Client: The target is a putative Se/S carrier protein-like domain-containing protein from Gammaproteobacteria.

Its sequence, possibly a single domain, is: MEEFLFLFHSTVGVVQTRKLLQASGVSFRVADIPRTLRGGCGLCIRLQCPPGTEQQWVLPGATQAIYRCEGEAFEQVAVYASSPG

The starting antibody Fv is: VH: EVQLLESGGGLVQPGGSLRLSCAASGFISDIDIMSWVRQAPGKGLEWVSSIIGIMDIIYYADSVKGRFTISRDNSKNTLYLQMNSLRAEDTAVYYCARHEVILSPGSYDFDVWGQGTTVTVSS VL: QAVLTQPASLSASPGASASLTCTLRSGIRVRYYLIYWYQQKPGSPPQYLLRYYSDSNKQQGSGVPSRFSGSKDASANAGILLISGLQSEDEADYYCMIAHAIARVFGGGTKLTVL

Folding the sequences together gives this model.
């Protein structure tokens, strides 16, 4: 289990992803974005899952980026466009 | 424990329509990803469409957007693929698959595949 | 650019080893992906073999012989399926797959011939 931080293009993505994570029983919390990161809205989701499985929670068009949390540092895993196409 | 059986394939002319069904025996979680994957004769596997049941989150491959519609009927434990405006390049074996969400490192096999149903589009 | 690239064919002798590669396109890093592997024989659906993220985070499919194993080559940005002690029944098509968001992305497949 490791911690990952999800950024979103808008608050809609936060709401959608929270609903999916709740239904899945994944350990997560909604929080303000750390000051060292920038996102499309001021909220992020921090979740715990086995490494590599975090990709399962990406919603195209909604998820902006994923970071792996290591102590107080953030390693960028992926970045996604706000709109397919 | 989960078994998938596709049906509804057949011979159809270009421009025609078919509806494929995938009957599941056993439990399908609301968070599982159900997919259609096709394989043209002598070709590789091509993902067609996926659905997550709890929120009806649906995605399509570009090659089928606007022509194919994926859906579920939970009361019948069945996945559907409505195929309209069929083309010769849609000729393939169509597989139904369940991809279980991985929640722990020691999880069991997640992928269950049906035997496939054959769609032939020719004049 | 295809998301996953596999060589179209590979030949190896019985008893030898085969190393099948699955290369991710630039812009996505193999380090962060579970790499799934499938075997398909003619007339049959694909059969799950294994998945590999790291040596501490991997899974062998039920009934899959231990001579099948996964690894990664980070410098090549590739997943690797290693088949050791090749047997004639290992002649098949082999596909890699990743979950890239909700989409299941397959490589083009490698036809393994055992001669």
């Amino acid at each position: 289990m490791e911690e990952f931080l999800f950024l979103f293009h808008s608050t809609v993505g936060v709401v959608q992803t929270r609903k999916l994570l709740q239904a899945s029983g994944v350990s997560f919390r909604v929080a303000d974005i750390p000051r060292t990161l920038r996102g499309g809205c001021g909220l992020c989701i921090r979740l715990q899952c086995p490494p590599g499985t975090e990709q399962q929670w990406v919603l195209p068009g909604a998820t902006q980026a994923i970071y792996r949390c290591e102590g107080e540092a953030f390693e960028q895993v992926a970045v996604y466009a706000s709109s397919p196409g | 424990e989960v078994q998938l059986l596709e049906s509804g394939g057949g011979l159809v002319q270009p421009g025609g329509s078919l509806r494929l069904s995938c009957a599941a025996s056993g439990f399908i979680s609301d968070i599982d990803i159900m997919s259609w994957v096709r394989q043209a004769p002598g070709k590789g596997l091509e993902w067609v469409s996926s659905i997550i049941g709890i929120m009806d989150i649906i995605y399509y491959a570009d090659s089928v957007k606007g022509r194919f519609t994926i859906s579920r009927d939970n009361s019948k434990n069945t996945l559907y693929l409505q195929m309209n405006s069929l083309r010769a390049e849609d000729t393939a074996v169509y597989y139904c698959a369940r991809h279980e969400v991985i929640l722990s490192p020691g999880s069991y096999d997640f992928d269950v595949w049906g035997q496939g149903t054959t769609v032939t589009v020719s004049s | 650019q295809a998301v996953l690239t596999q060589p179209a064919s590979l030949s190896a002798s019985p008893g030898a080893s085969a190393s099948l590669t699955c290369t991710l396109r630039s812009g996505i890093r193999v380090r962060y992906y579970l790499i799934y592997w499938y075997q398909q024989k003619p007339g049959s659906p694909p059969q799950y073999l294994l998945r590999y993220y790291s040596d501490s985070n991997k899974q062998q499919g039920s009934g899959v012989p231990s001579r099948f194993s996964g690894s990664k080559d980070a410098s090549a940005n590739a997943g690797i399926l290693l088949i050791s002690g090749l047997q004639s029944e290992d002649e098949a098509d082999y596909y890699c797959m990743i979950a890239h968001a909700i989409a299941r992305v397959f490589g083009g497949g490698t036809k393994l011939t055992v001669l």

Where does it sit?

Consultant: With each chain numbered sequentially, the heavy chain covers the target helix around A23, the light chain reaches the strand at E75 to V77, and both meet the stretch from P50 to P60. All structures and binding outcomes here are computed, and none has been measured.

Client: The first round is light Y32R+Y53N+A101V. Light Y32 contacts target E75 and V77, light Y53 lies on target P51 and G52, and light A101 on target V58 and P60. Is the variant better, worse or the same as the template, meaning our best design so far?

Consultant: Worse, by prediction. Light R32 forms a salt bridge with target E54, while light N53 and V101 hydrogen-bond to the target backbone. But the pose shifts and heavy I102 and P105 lose their contacts, which may outweigh the gains.

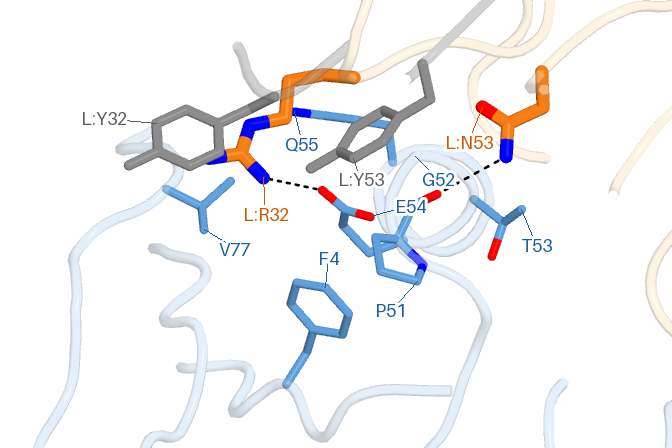
Light Y32R+Y53N near target P51, G52, E54 and V77, with old side chains gray, new ones orange and target residues blue. Dashes in these pictures mark polar contacts in a single prediction; a bond that most other predictions lack is treated as absent in the text.

Client: Take light Y33F+L34I+Y53R. The old residues touch target Q55, G52 and T53, and P51 and G52, respectively. Is this a stronger binder than the template, or a weaker one?

Consultant: A far weaker one, as modelled. No reliable placement emerges, so contacts cannot explain the drop.

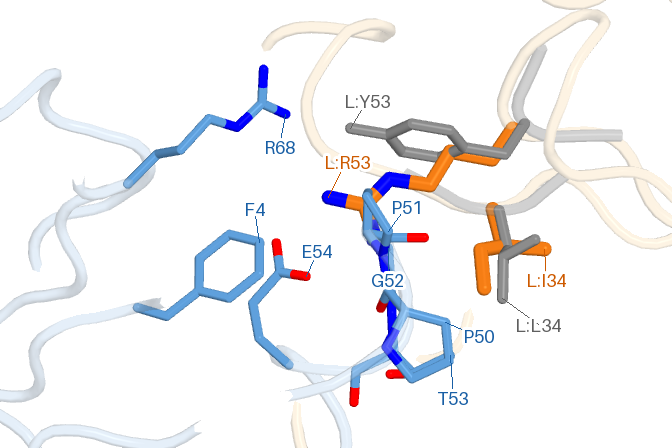
Light Y53R+L34I, overlaid on the template's pose, near target P51, G52, T53 and R68.

Client: Heavy I31 rests on target A23 and S24, and light L34 on target G52 and T53. Would dropping heavy I31K + light L34Q mean missing a better binder?

Consultant: No, drop it; predicted binding declines sharply, and the pose is uncertain. Both substitutions make a hydrophobic contact residue polar, which may be the cost.

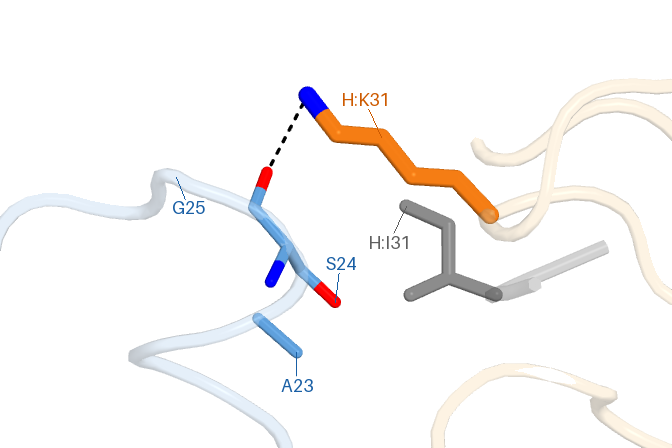
Heavy I31K beside target A23, S24 and G25.

Client: In heavy I57L + light Y53N+N57R, heavy I57 starts against target L59, light Y53 covers target P51 and G52, and light N57 hydrogen-bonds to that proline's backbone. Better, worse or the same?

Consultant: Far worse in the prediction, with no dependable pose. Every variant so far that replaces light Y53 has fared worse, though always with other substitutions present.

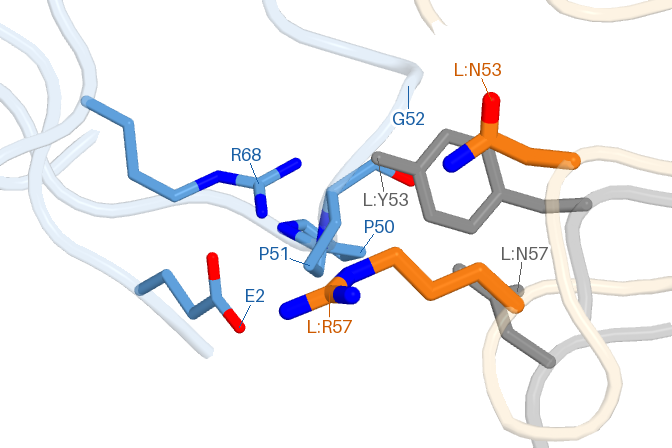
Light N57R+Y53N, overlaid on the template's pose, near target P50, P51 and G52.

Client: Consider heavy I102P+P105D + light A101P. Heavy I102 touches target T53 and makes a backbone hydrogen bond to target Q56, heavy P105 meets target P50, and light A101 meets target V58 and P60. Stronger or weaker?

Consultant: Much weaker, as computed. The placement is too doubtful to interpret, although proline restricts the backbone and lacks an amide hydrogen, so either CDR3 loop could be disturbed.

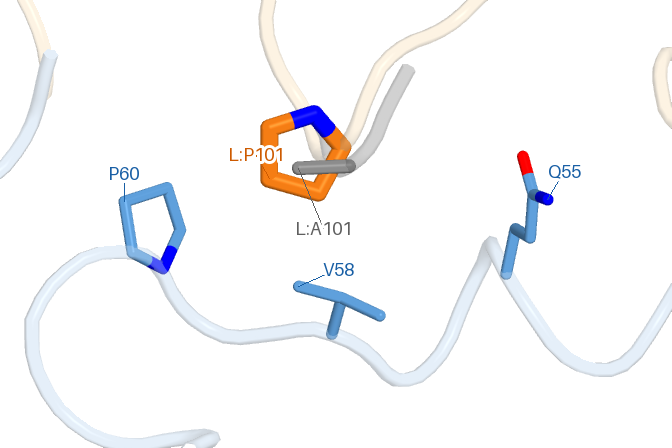
Light A101P near target Q55, V58 and P60.

Client: Next is heavy E100R + light R31S+Y32P. Heavy E100 grazes target Q56, light R31 pairs with target E75 close to target R68, and light Y32 contacts target E75 and V77. Would I miss a better binder by skipping it?

Consultant: No, binding is expected to decline. Heavy R100 still only grazes the target, light S31 and P32 keep little contact, and light Y33 leaves target Q55. Losing both the salt bridge and the hydrogen bond to target E75 is a likely cause.

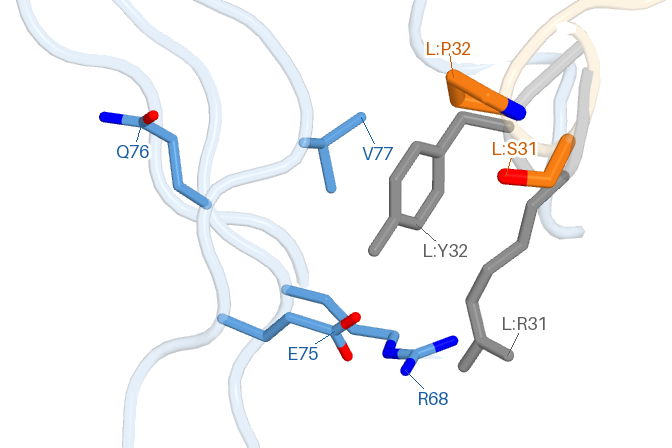
Light Y32P+R31S facing target R68, E75, Q76 and V77.

Client: Heavy I52R changes a residue that only brushes target L20. Is it better, worse or the same?

Consultant: Better, by prediction, and it becomes the template. The arginine lies against target L20 and hydrogen-bonds to the backbone of target Q56, while light A101 gains a backbone hydrogen bond to target Q55. Arginine probably suits this spot because its long stem packs while its tip reaches a carbonyl.

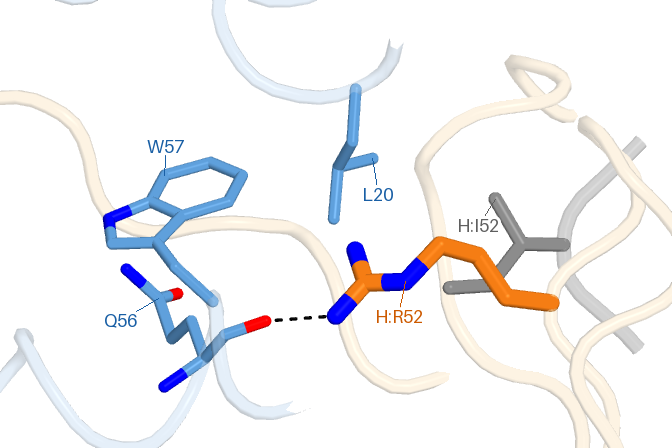
Heavy I52R with target L20, Q56 and W57.

Client: Light Y33 now skims target Q55, while light A101 bonds to it and touches target V58. Is light Y33Q+A101P stronger or weaker?

Consultant: Neither; modelled binding is about equal, so the template stays. Light Q33 hydrogen-bonds to target Q55, and light P101 meets target V58 and Y80 without the backbone bond. Heavy I54 gains target A23 as light H100 loses target Y80, so gains and losses may cancel.

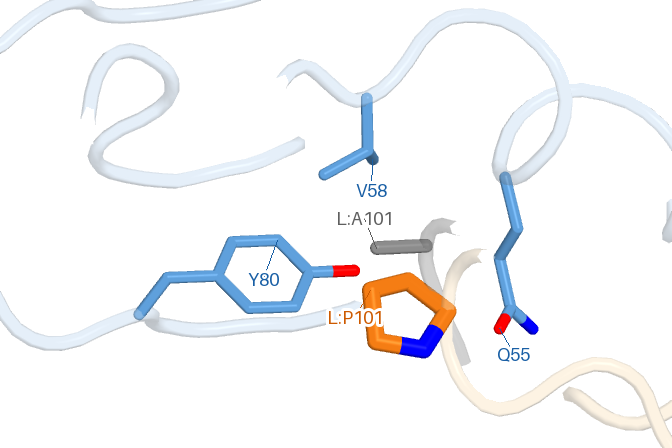
Light A101P with target Q55, V58 and Y80.

Client: Light Y33R+A101G alters those same neighbors of target Q55 and V58. Would leaving it out mean missing a better binder?

Consultant: Yes, keep it as the new template; it is predicted to bind better. Light R33 packs against target Q55, and light G101 bonds to that residue backbone to backbone. Heavy I57 gains target L20, and heavy Y59 and light H100 add contacts with target P60. Glycine may let the loop settle closer, but neither substitution is tested alone.

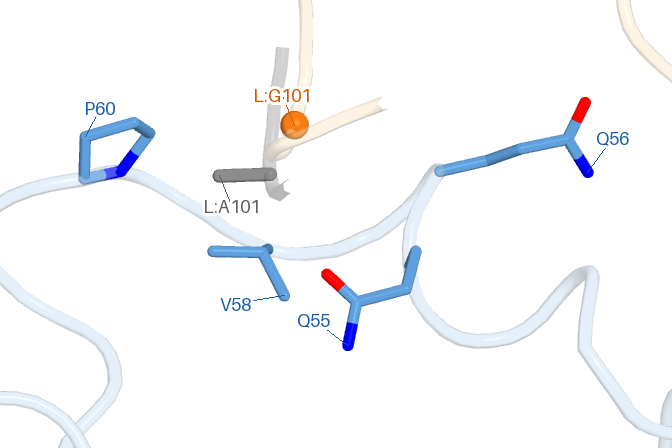
Light A101G near target Q55, Q56, V58 and P60.

Client: What about heavy P105D + light A99I+G101P? Heavy P105 sits on target M1 and P50, light A99 brushes target Q55, and light G101 has its backbone bond there. Better, worse or the same?

Consultant: Far worse, as modelled. Heavy D105 has no lasting contact, light I99 adds nothing, and light P101 trades the bond for packing on target Y80. Heavy L103 and light R33 also lose their packing. Light P101 is tolerated alongside light Y33Q, so it may not be the main cause.

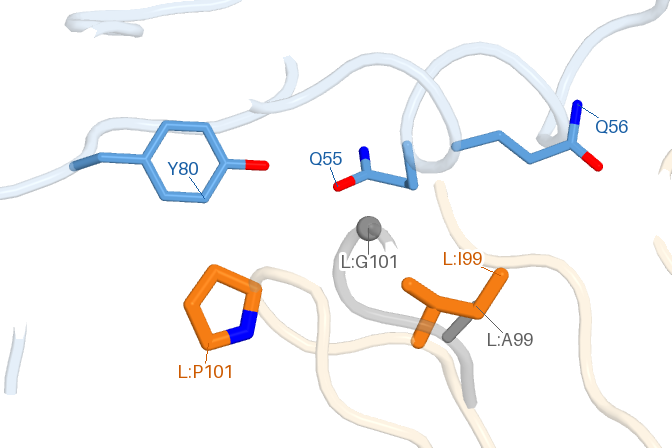
Light G101P+A99I near target Q55, Q56 and Y80, with the template overlaid on the variant's pose.

Client: Heavy V101 lies against target W57, and heavy S104 hardly reaches target P50. Which describes heavy V101Q+S104V, stronger or weaker?

Consultant: Weaker, by prediction. Heavy Q101 contacts target Q56 instead of W57, and heavy V104 stays marginal. The tryptophan ring probably prefers a nonpolar partner.

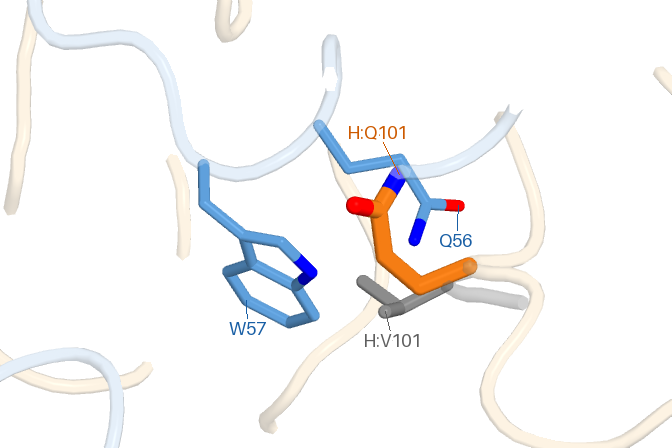
Heavy V101Q beside target Q56 and W57.

Client: In heavy I54V+G106D + light A103I, only heavy I54 starts with a steady contact, on target A23. Would dropping this variant mean missing a better binder?

Consultant: Yes, keep it; computed binding improves, making it the template. Heavy V54 retains target A23, heavy D106 makes no stable contact, and light I103 reaches target P60. That added hydrophobic contact is a plausible reason, though the three substitutions are not separated.

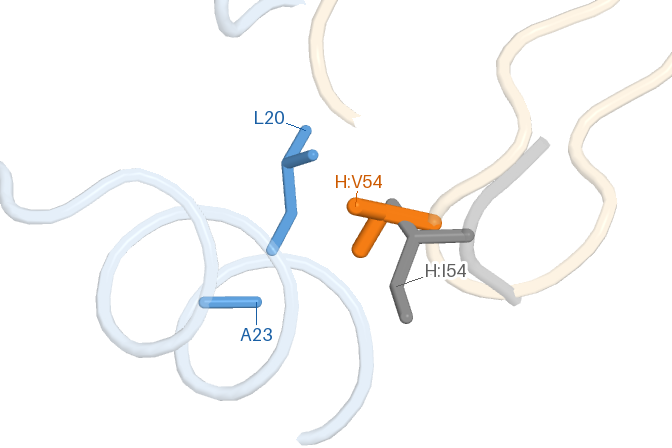
Heavy I54V near target L20 and A23.

Client: Now heavy I31L + light Y32R+H100Y. The old residues contact target S24, E75 and V77, and P60 and Y80, respectively. Better, worse or the same?

Consultant: About the same in the prediction, so the template stands. Heavy L31 keeps target S24, light Y100 adds target V58, and light R32 forms a salt bridge with target E75 but sits near the positive target R68. Heavy R52, heavy V54 and light R29 each lose a contact, perhaps offsetting the gains.

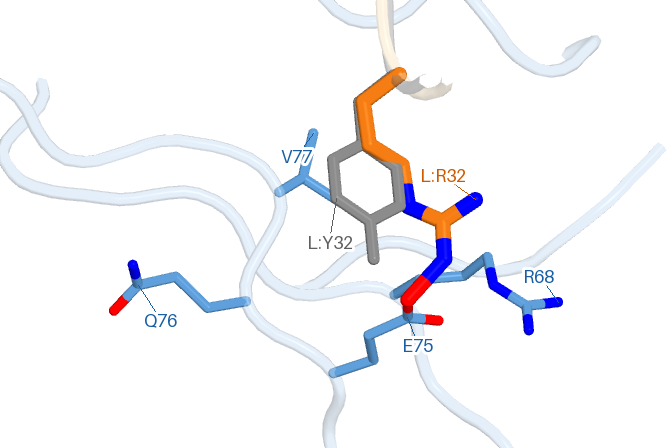
Light Y32R with target R68, E75, Q76 and V77.

Client: Light R33 packs against target Q55, and light G101 bonds to its backbone. Is light R33N+G101Y a stronger binder than the template, or a weaker one?

Consultant: A far weaker one, by prediction. Light N33 loses steady contact. Light Y101 keeps a backbone bond and covers target V58, P60 and Y80, but light H100 and I103 lose target P60, and heavy Y59 its hydrogen bond there. The bulky ring may displace its neighbors.

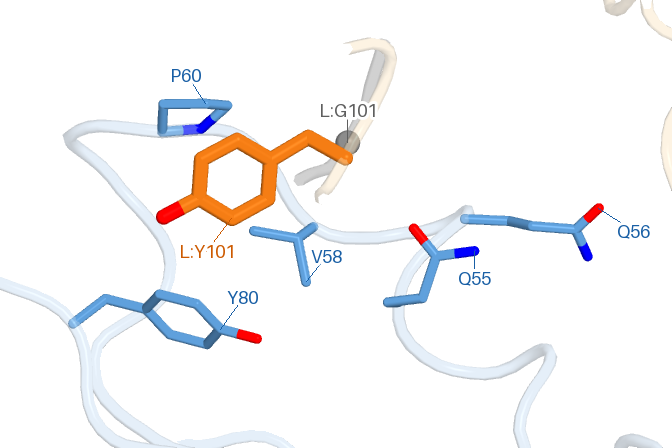
Light G101Y near target Q55, V58, P60 and Y80.

Client: For heavy I102Q+L103D + light Y32R, heavy I102 holds target T53 and Q56, heavy L103 covers target W57, and light Y32 meets target E75 and V77. Would skipping this variant mean missing a better binder?

Consultant: No, drop it; modelled binding declines. Heavy Q102 and D103 make only glancing contacts, and heavy P105 leaves target P50. Light R32 pairs with target E75 much as it does alongside heavy I31L + light H100Y, which suggests the cost lies in making the heavy loop polar.

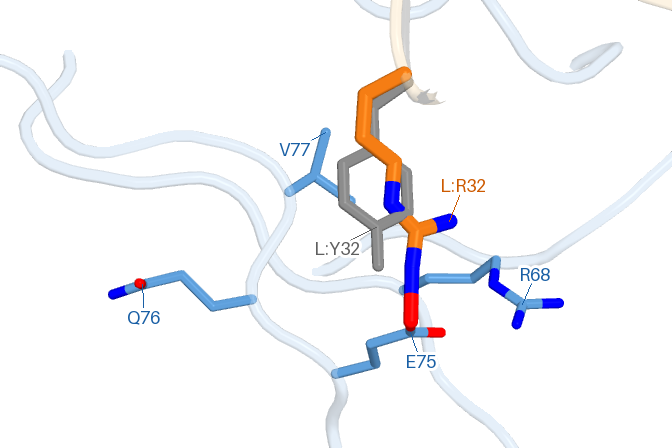
Light Y32R near target R68, E75, Q76 and V77.

Client: Heavy M55 spans target Q16, K19 and L20, while heavy S107 has no steady partner. Is heavy M55G+S107E better, worse or the same?

Consultant: About the same, by prediction, so it is not carried forward. Neither new residue holds a contact, suggesting that the methionine's packing is dispensable here.

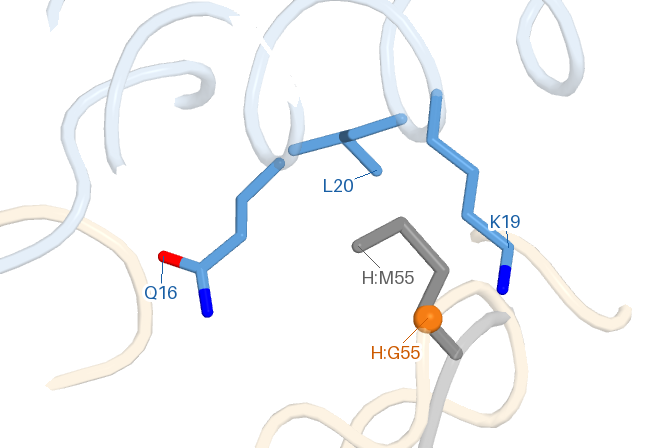
Heavy M55G beside target Q16, K19 and L20.

Client: Which design is best overall?

Consultant: The one with heavy I52R+I54V+G106D and light Y33R+A101G+A103I, predicted to bind far better than the start.

Its sequence is: VH: EVQLLESGGGLVQPGGSLRLSCAASGFISDIDIMSWVRQAPGKGLEWVSSIRGVMDIIYYADSVKGRFTISRDNSKNTLYLQMNSLRAEDTAVYYCARHEVILSPDSYDFDVWGQGTTVTVSS VL: QAVLTQPASLSASPGASASLTCTLRSGIRVRYRLIYWYQQKPGSPPQYLLRYYSDSNKQQGSGVPSRFSGSKDASANAGILLISGLQSEDEADYYCMIAHGIIRVFGGGTKLTVL

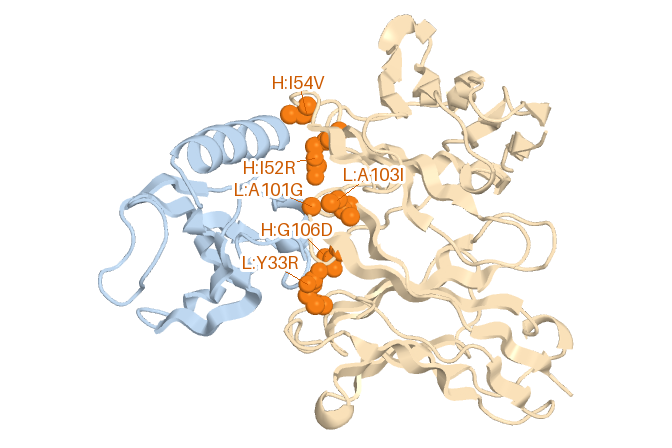
The final complex, with the target pale blue, the binder pale orange and side chains that differ from the start as orange spheres.

Client: What does this target want from a binder?

Consultant: The predictions favor hydrogen bonds to the backbone of target Q55 and Q56, surrounded by hydrophobic packing. Arginine at heavy 52 has the clearest support, since it alone is tested singly. Grouped substitutions favor nonpolar heavy V101, I102, L103 and P105 over target W57, T53 and P50, along with light R33 and a small light G101 at target Q55, and light I103 on target P60. They also favor keeping light R31 and Y32 as partners for target E75, and light L34 and Y53 around target G52.

Heavy 55 appears tolerant. The predictions argue against polar replacements in the heavy CDR3's hydrophobic patch, against giving up the bonds to target E75, and, less directly, against a bulky ring at light 101.